# Reshaping a nanobody against a cupin barrel protein

The starting design is a nanobody (VHH) with no well-defined position on its target, a Cupin 2 conserved barrel domain-containing protein from Candidatus Magasanikbacteria bacterium. All structures and binding effects described here come from prediction rather than measurement.

Target sequence: MAKREKNLERFIEIFAFTEDTSKQGRVLESVKVGDVYMSRLRIAPGVTTGNYYYSDTNVLMSVECGAVMMYCENVETKERIEMKVKPGEKLIEIGPKVARATKNIGKKDAILIFFSDKPLRSSTSFSYVVI

Starting nanobody: QVQLQESGGGLVQAGGSLRLSCVASGRISSSTIMVWFRQAPGKERKFVAAILAGVTIYAESVKGRFTISRDNAKNTVHLQMNSLKPEDTAVYYCHSRNIRSRRRYWGKGTQVTVSS

This is the structural model for those sequences.
């Protein structure tokens, strides 16, 4: 987990991101701030990443750069949604048991920001092919 | 249970500024994202800005012009709106959403009208 850096005056707090490069074509950076996790995901052009759901994690996400296609499926009801998301267009909440995959459909890196109550790479994530 | 009350809306000429405030009746936890939405007549409610744990997110149409901030001591969220345009005319809603409990609250909205 990300560590809180000590500072001498306590009027600022500095948090270092933890980087995860374990999957080709994307970099996930995460930091815990208070009771929430903030994550930044960089996806290379043409790359699809995700194909996970969580048993208990609630996630809020926003696209900050680039253009992506989001694919979501509720693993219990099998209801599906596919949507194109442009920067600054939507704030999307993805609850437990909703599998997600994200494809960068642009020509430059896509950058997404996440807030979640638990780390996005955790033991409660389950592989699930959405696309 | 949290109640949200917006204030600071009004009529302003294009290029002007307004500062909206949203006061919460209860403590806003560190797991609570505070969001401003806006809704023009006959249109869907659209995201404007959000703040969680000091991290801010903005709609592309307002970046560089609007600033969201949070005063935890006063349980208040502000939206400083500069360089206003007629297209910013809308009812602005304060919204809170707790990521852990998924509890959600809406304010009643405050009207912002930007004349050309």
């Amino acid at each position: 987990m990300a560590k809180r850096e000590k500072n001498l005056e306590r009027f600022i707090e500095i948090f270092a991101f933890t980087e995860d490069t374990s999957k080709q074509g994307r970099v996930l950076e995460s930091v815990k701030v208070g009771d929430v996790y903030m994550s930044r995901l960089r996806i290379a052009p043409g790359v699809t990443t995700g194909n996970y759901y969580y048993s208990d994690t609630n996630v809020l996400m926003s696209v900050e750069c680039g253009a992506v296609m989001m694919y979501c499926e509720n693993v219990e009801t099998k209801e599906r949604i596919e949507m194109k998301v442009k920067p600054g267009e939507k704030l999307i909440e993805i609850g437990p048991k909703v599998a997600r995959a994200t494809k960068n459909i642009g020509k430059k890196d896509a950058i997404l920001i996440f807030f979640s109550d638990k780390p996005l790479r955790s033991s409660t994530s389950f592989s699930y092919v959405v696309i | 249970q949290v109640q949200l009350q917006e204030s600071g809306g009004g009529l302003v000429q294009a290029g002007g500024s307004l500062r909206l405030s949203c006061v919460a009746s209860g403590r806003i936890s560190s797991s609570t994202i505070m969001v401003w939405f806006r809704q023009a007549p006959g249109k869907e409610r659209k995201f404007v800005a959000a703040i969680l744990a000091g991290v801010t997110i903005y709609a592309e149409s307002v970046k560089g012009r609007f600033t969201i901030s949070r005063d935890n001591a006063k349980n208040t969220v502000h939206l400083q709106m500069n360089s206003l345009k007629p297209e910013d005319t809308a009812v602005y809603y304060c919204h809170s959403r707790n990521i852990r409990s998924r509890r959600r609250y809406w304010g009643k909205g405050t009207q912002v009208t930007v004349s050309s």

Residues are numbered sequentially along each chain, not by an antibody scheme. CDR1, CDR2 and CDR3 are the nanobody's binding loops. Each variant is made from, and compared with, the best design so far, called the working design.

## S31->L and R100->K

For the variant with S31->L in CDR1 and R100->K in CDR3, predicted affinity improves. The nanobody now takes a definite pose, with its L31 against target D35, V36 and D117, and its K100 against D117. Leucine offers more nonpolar surface than serine, while lysine keeps a positive charge near an aspartate. Either could be responsible, and both are carried forward.

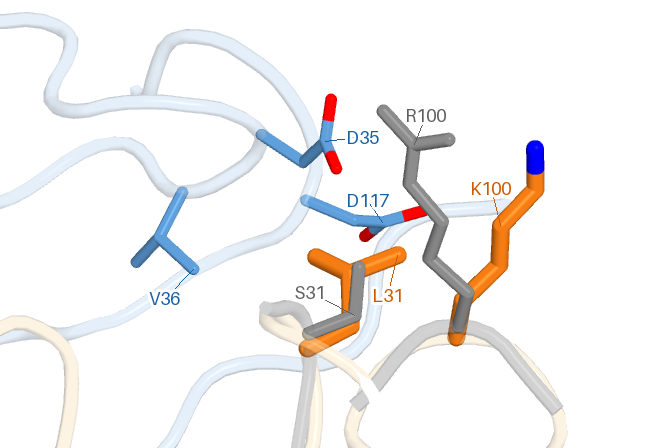
S31->L and R100->K near target D35, V36 and D117, with old side chains gray, new ones orange and target residues blue. Only one of the repeated predictions is pictured each time, with dashes for its possible hydrogen bonds; the text follows the consensus of the predictions, so the two can differ.

## I57->L

If I57->L is engineered into CDR2, the target is predicted to find the binder a much tighter partner. Isoleucine rests on target S62 and F115, whereas leucine only grazes these and E64 and L91. Such light contact does not explain so large a gain, though moving the side chain's branch away from the backbone may let the loop settle better. L57 joins the working design.

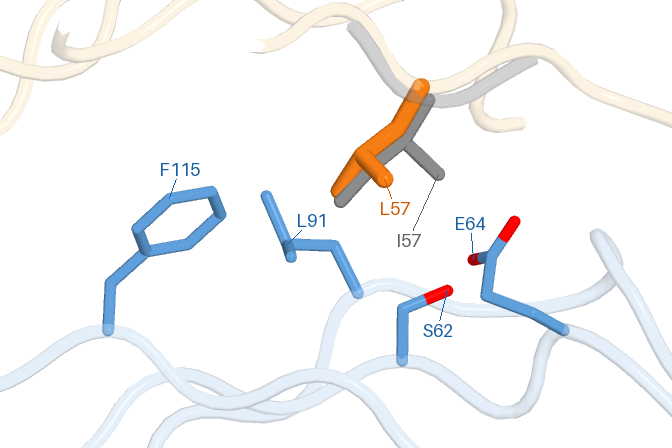
I57->L beside target S62, E64, L91 and F115.

## V55->M

Introduced into CDR2, V55->M is a large setback for predicted binding. Valine sits against target M38 and F115, and methionine extends to V33 and V36 as well. Binder K63 gains a salt bridge to target E64, but binder A53 loses V33 and binder I99 loses V36. The longer side chain may be crowding out its neighbors, and V55 stays.

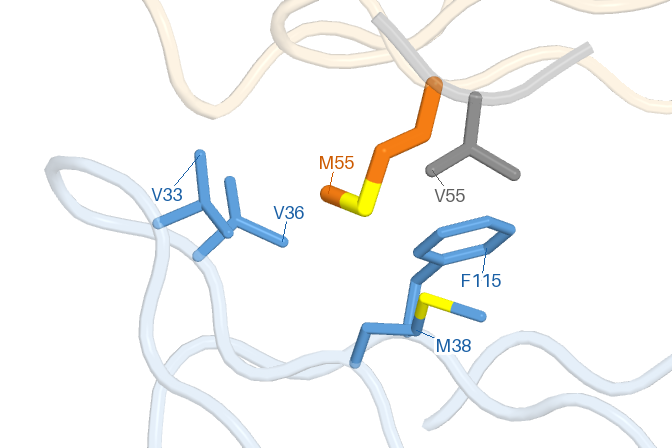
V55->M among target V33, V36, M38 and F115.

## I99->L

With I99->L in CDR3, the binder is expected to hold the target less avidly. Both residues touch target V36, L60 and S116 and make a backbone hydrogen bond to N58. Leucine, however, trades D117 for F115. Binder K100 also loses D117, while binder R102 picks up target P96. Isoleucine's shape seems better at holding this loop near D117, and it is retained.

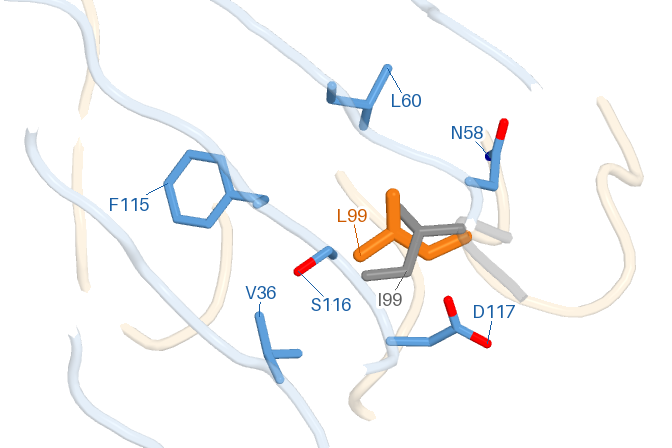
I99->L with target V36, N58, L60, F115, S116 and D117.

## A59->S and R102->K

For the variant with A59->S in CDR2 and R102->K in CDR3, computed affinity declines sharply. In the working design, A59 only brushes target G88, while R102 lies against N58 and forms a salt bridge with E93. The variant cannot be placed reliably. Lysine keeps the charge but may lack the reach of arginine's broad guanidinium group, although the serine could also contribute. Neither change is kept.

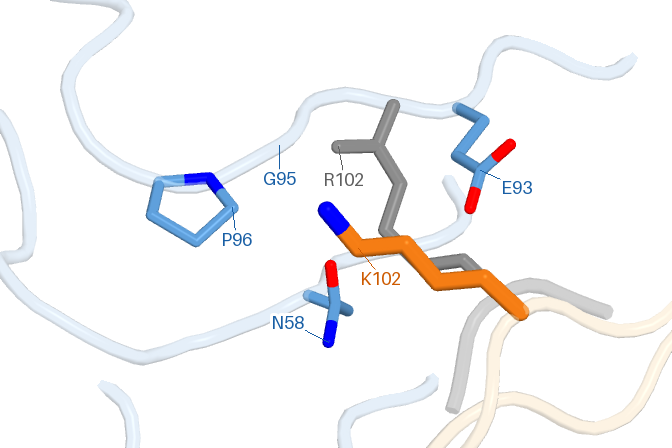
R102->K near target N58, E93, G95 and P96.

## L52->Q and L57->Y

If L52->Q and L57->Y are built into CDR2, the modelled binder becomes a far looser partner. L52 had covered target V36 and F115, with L57 at the edge of that patch, and now no clear pose emerges. A polar amide may suit this hydrophobic surface poorly, or tyrosine may be too bulky. Both leucines remain.

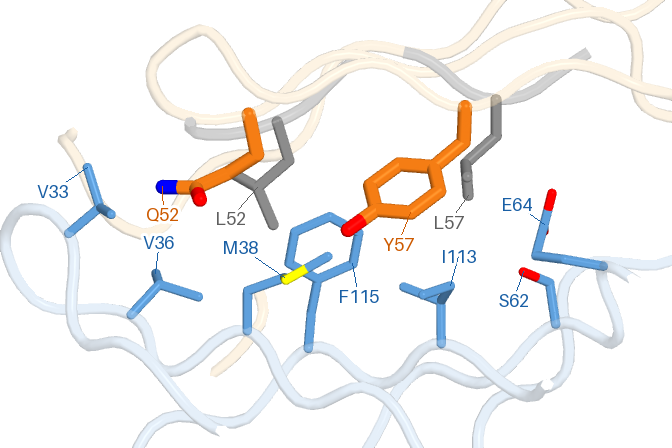
L52->Q and L57->Y by target residues including V36, S62, E64 and F115.

## I33->Y and R97->V

Introduced together, I33->Y in CDR1 and R97->V in CDR3 are a major setback for predicted binding. Beforehand, I33 touches target L60 and R97 forms a salt bridge with E93. Afterward, the binder's position is uncertain. Valine cannot replace that charge pairing, and tyrosine may not fit against L60, so either could explain the loss. Both are dropped.

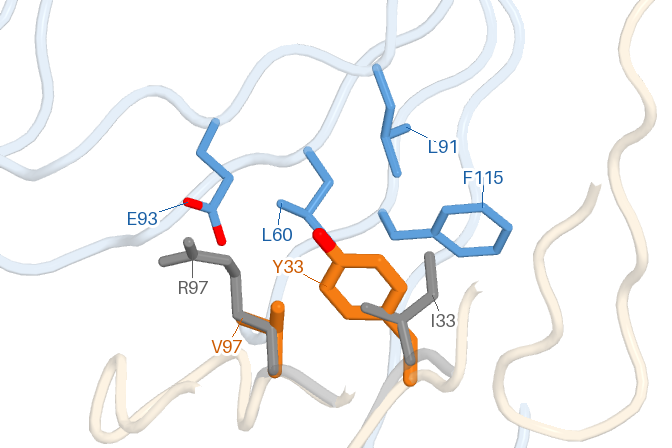
I33->Y and R97->V with target L60, L91, E93 and F115.

## L31->T, I99->L and S101->T

With L31->T in CDR1 plus I99->L and S101->T in CDR3, the binder is predicted to bind much less avidly. T31 keeps target D35 and adds V36, which L31 does not reach in the current working design. Position 101 makes no lasting contact either way. L99 again swaps D117 for F115, and binder K100 again leaves D117. Binder A53 loses target V36, while binder K63 gains a salt bridge to E64.

The drop exceeds that for I99->L alone, suggesting an added cost from one or both threonines. The working design stands.

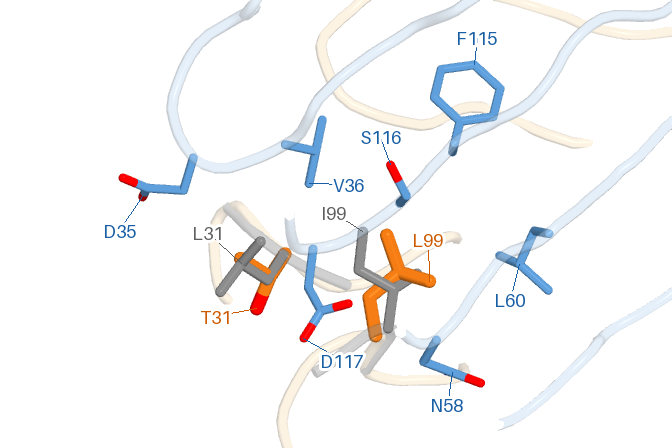
L31->T and I99->L near target residues including D35, V36, F115 and D117.

## L52->H, R97->K and R102->F

For the variant with L52->H in CDR2 and R97->K and R102->F in CDR3, modelled affinity falls steeply, and no dependable pose remains. Both arginines had paired with target E93. Lysine would alter that geometry, and phenylalanine has no charge to offer. Histidine also brings polarity to where leucine met target V36 and F115. These possible costs cannot be separated, and all three changes are discarded.

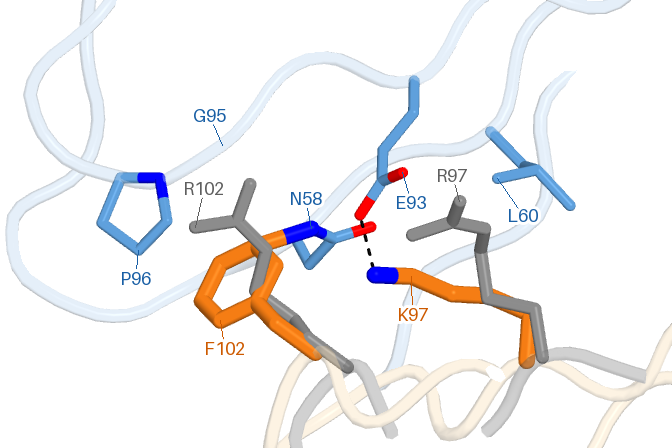
R97->K and R102->F with target N58, L60, E93, G95 and P96.

## L31->S, K100->R and R102->L

If L31->S, K100->R and R102->L are engineered in, the target is expected to find the binder a much looser partner. The first two restore starting residues where L31 touched target D35 and K100 touched D117. The third removes a CDR3 charge that paired with E93. The pose becomes unresolved, plausibly because an earlier gain and a salt bridge are surrendered together. None is adopted.

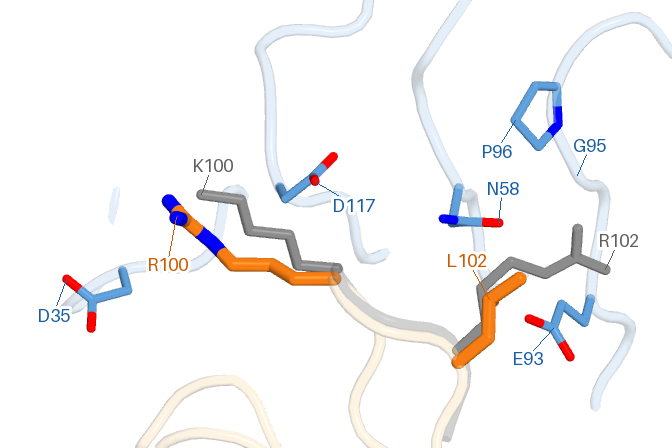
K100->R and R102->L near target residues including D35, N58, E93 and D117.

## S101->T

Introduced alone into CDR3, S101->T is an essentially neutral change for predicted binding. Neither serine nor threonine engages the target consistently, which probably explains why an extra methyl group matters so little. The working design keeps S101.

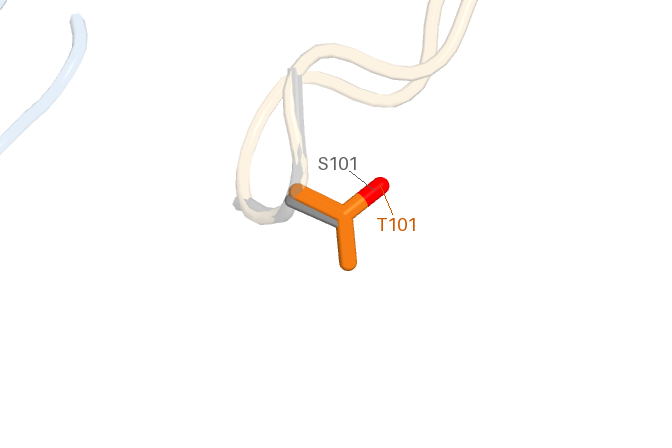
S101->T, with no target residue near enough to be drawn.

## R102->H

With R102->H in CDR3, the binder is computed to bind far less avidly, and it loses its defined pose. Histidine is shorter than arginine and mostly uncharged at neutral pH, so it is unlikely to both lie against target N58 and pair with E93. This variant isolates position 102, and suggests that losing arginine also hurt the variants carrying lysine, phenylalanine or leucine there. R102 stays.

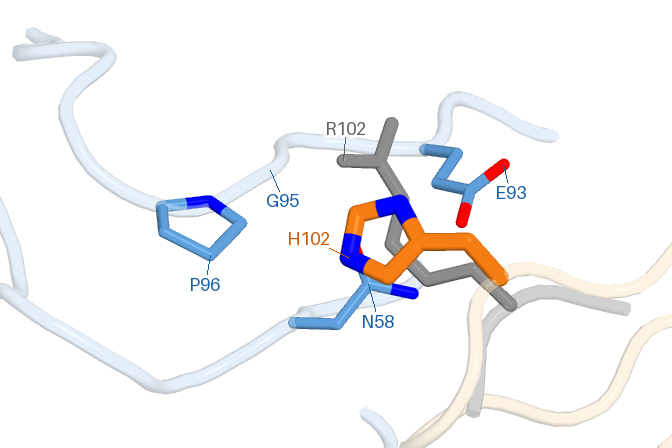
R102->H beside target N58, E93, G95 and P96.

## K100->L and R102->L

For the K100->L and R102->L variant, predicted affinity declines greatly. CDR3 gives up positive side chains that met target D117 and E93, and the nanobody finds no settled position. Leucine seems a poor match for these acidic neighbors, but losing R102 could be enough to explain the result. The working design is unchanged.

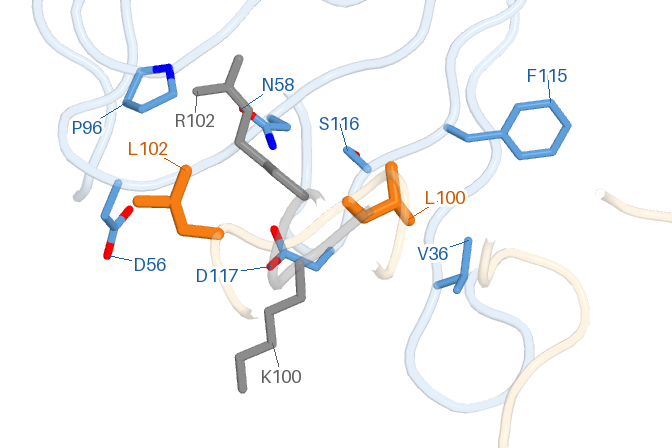
K100->L and R102->L near target residues including D56, N58, P96 and D117.

## I33->F, L52->M and I99->R

If I33->F, L52->M and I99->R are introduced, one in each CDR, the prediction is a far looser partner with no trustworthy pose. In the working design, I33 meets target L60, L52 meets V36 and F115, and I99 nestles among V36, L60, S116 and D117. Arginine may bury a charge among nonpolar residues despite the nearby aspartate, and phenylalanine may crowd L60. No single change can be blamed, and the variant is set aside.

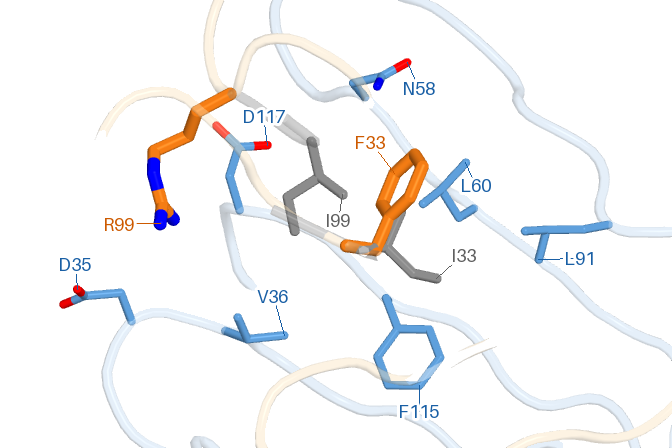
I33->F and I99->R, laid onto the earlier design's pose, near target residues including V36, L60 and D117.

## L52->M, R103->E and R104->S

Introduced together, L52->M in CDR2 and R103->E and R104->S in CDR3 are an improvement for predicted binding. Methionine covers target V36 and F115 as leucine did, while positions 103 and 104 have no persistent target contact before or after. Binder L31 regains target D117, and binder I99 loses V36.

These contacts do not readily explain the gain. Flexible methionine may fit better, or a less positive CDR3 may adopt a more suitable shape. Methionine is at least tolerated here, which points toward I33->F or I99->R as the trouble in the previous variant. All three new changes are kept.

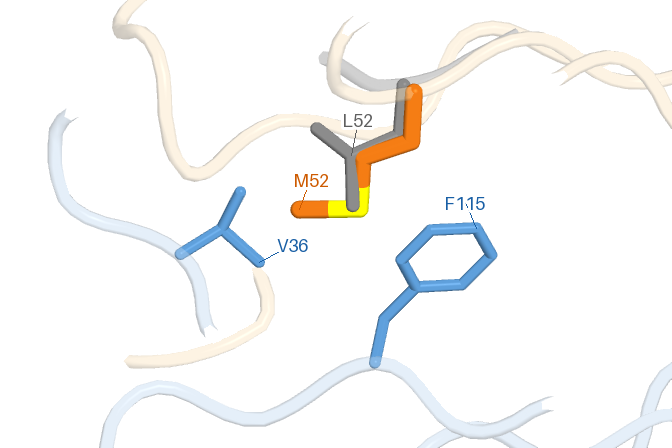
L52->M against target V36 and F115.

## The final design

The best design overall carries S31->L, L52->M, I57->L, R100->K, R103->E and R104->S. It is predicted to bind far better than the start, although confidence in its modelled interface is only moderate.

Final nanobody: QVQLQESGGGLVQAGGSLRLSCVASGRISSLTIMVWFRQAPGKERKFVAAIMAGVTLYAESVKGRFTISRDNAKNTVHLQMNSLKPEDTAVYYCHSRNIKSRESYWGKGTQVTVSS

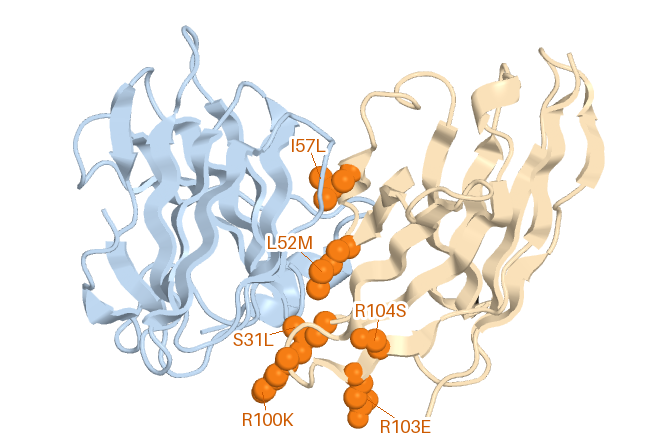
The whole final complex, with the target pale blue, the binder pale orange and side chains that differ from the start as orange spheres.

## What this target wants from a binder

The predictions favor nonpolar, nonaromatic side chains against the target's hydrophobic strands. Binder M52, A53 and V55 cover the patch formed by target V33, V36, M38 and F115, while binder I33 meets L60 and L91. Binder I99 also rests on L60 and hydrogen-bonds through its backbone to N58. Shape matters: single changes favor leucine over isoleucine at 57, isoleucine over leucine at 99, and valine over methionine at 55.

Around this patch, the favored design meets acidic target residues. Binder S30 hydrogen-bonds to D35, L31 lies against D35 and D117, K100 touches D117, and R97 forms a salt bridge with E93. Arginine is also strongly favored at binder position 102, although its earlier pairing with E93 is not among the final model's main contacts.

The predictions argue against replacing R102 or lengthening V55 to methionine. Less certainly, because these changes came in combinations, they disfavor polar residues at 52, aromatic rings at 33 or 57, a charge at 99 and the loss of R97. Binder positions 101, 103 and 104 appear to leave the most room for variation.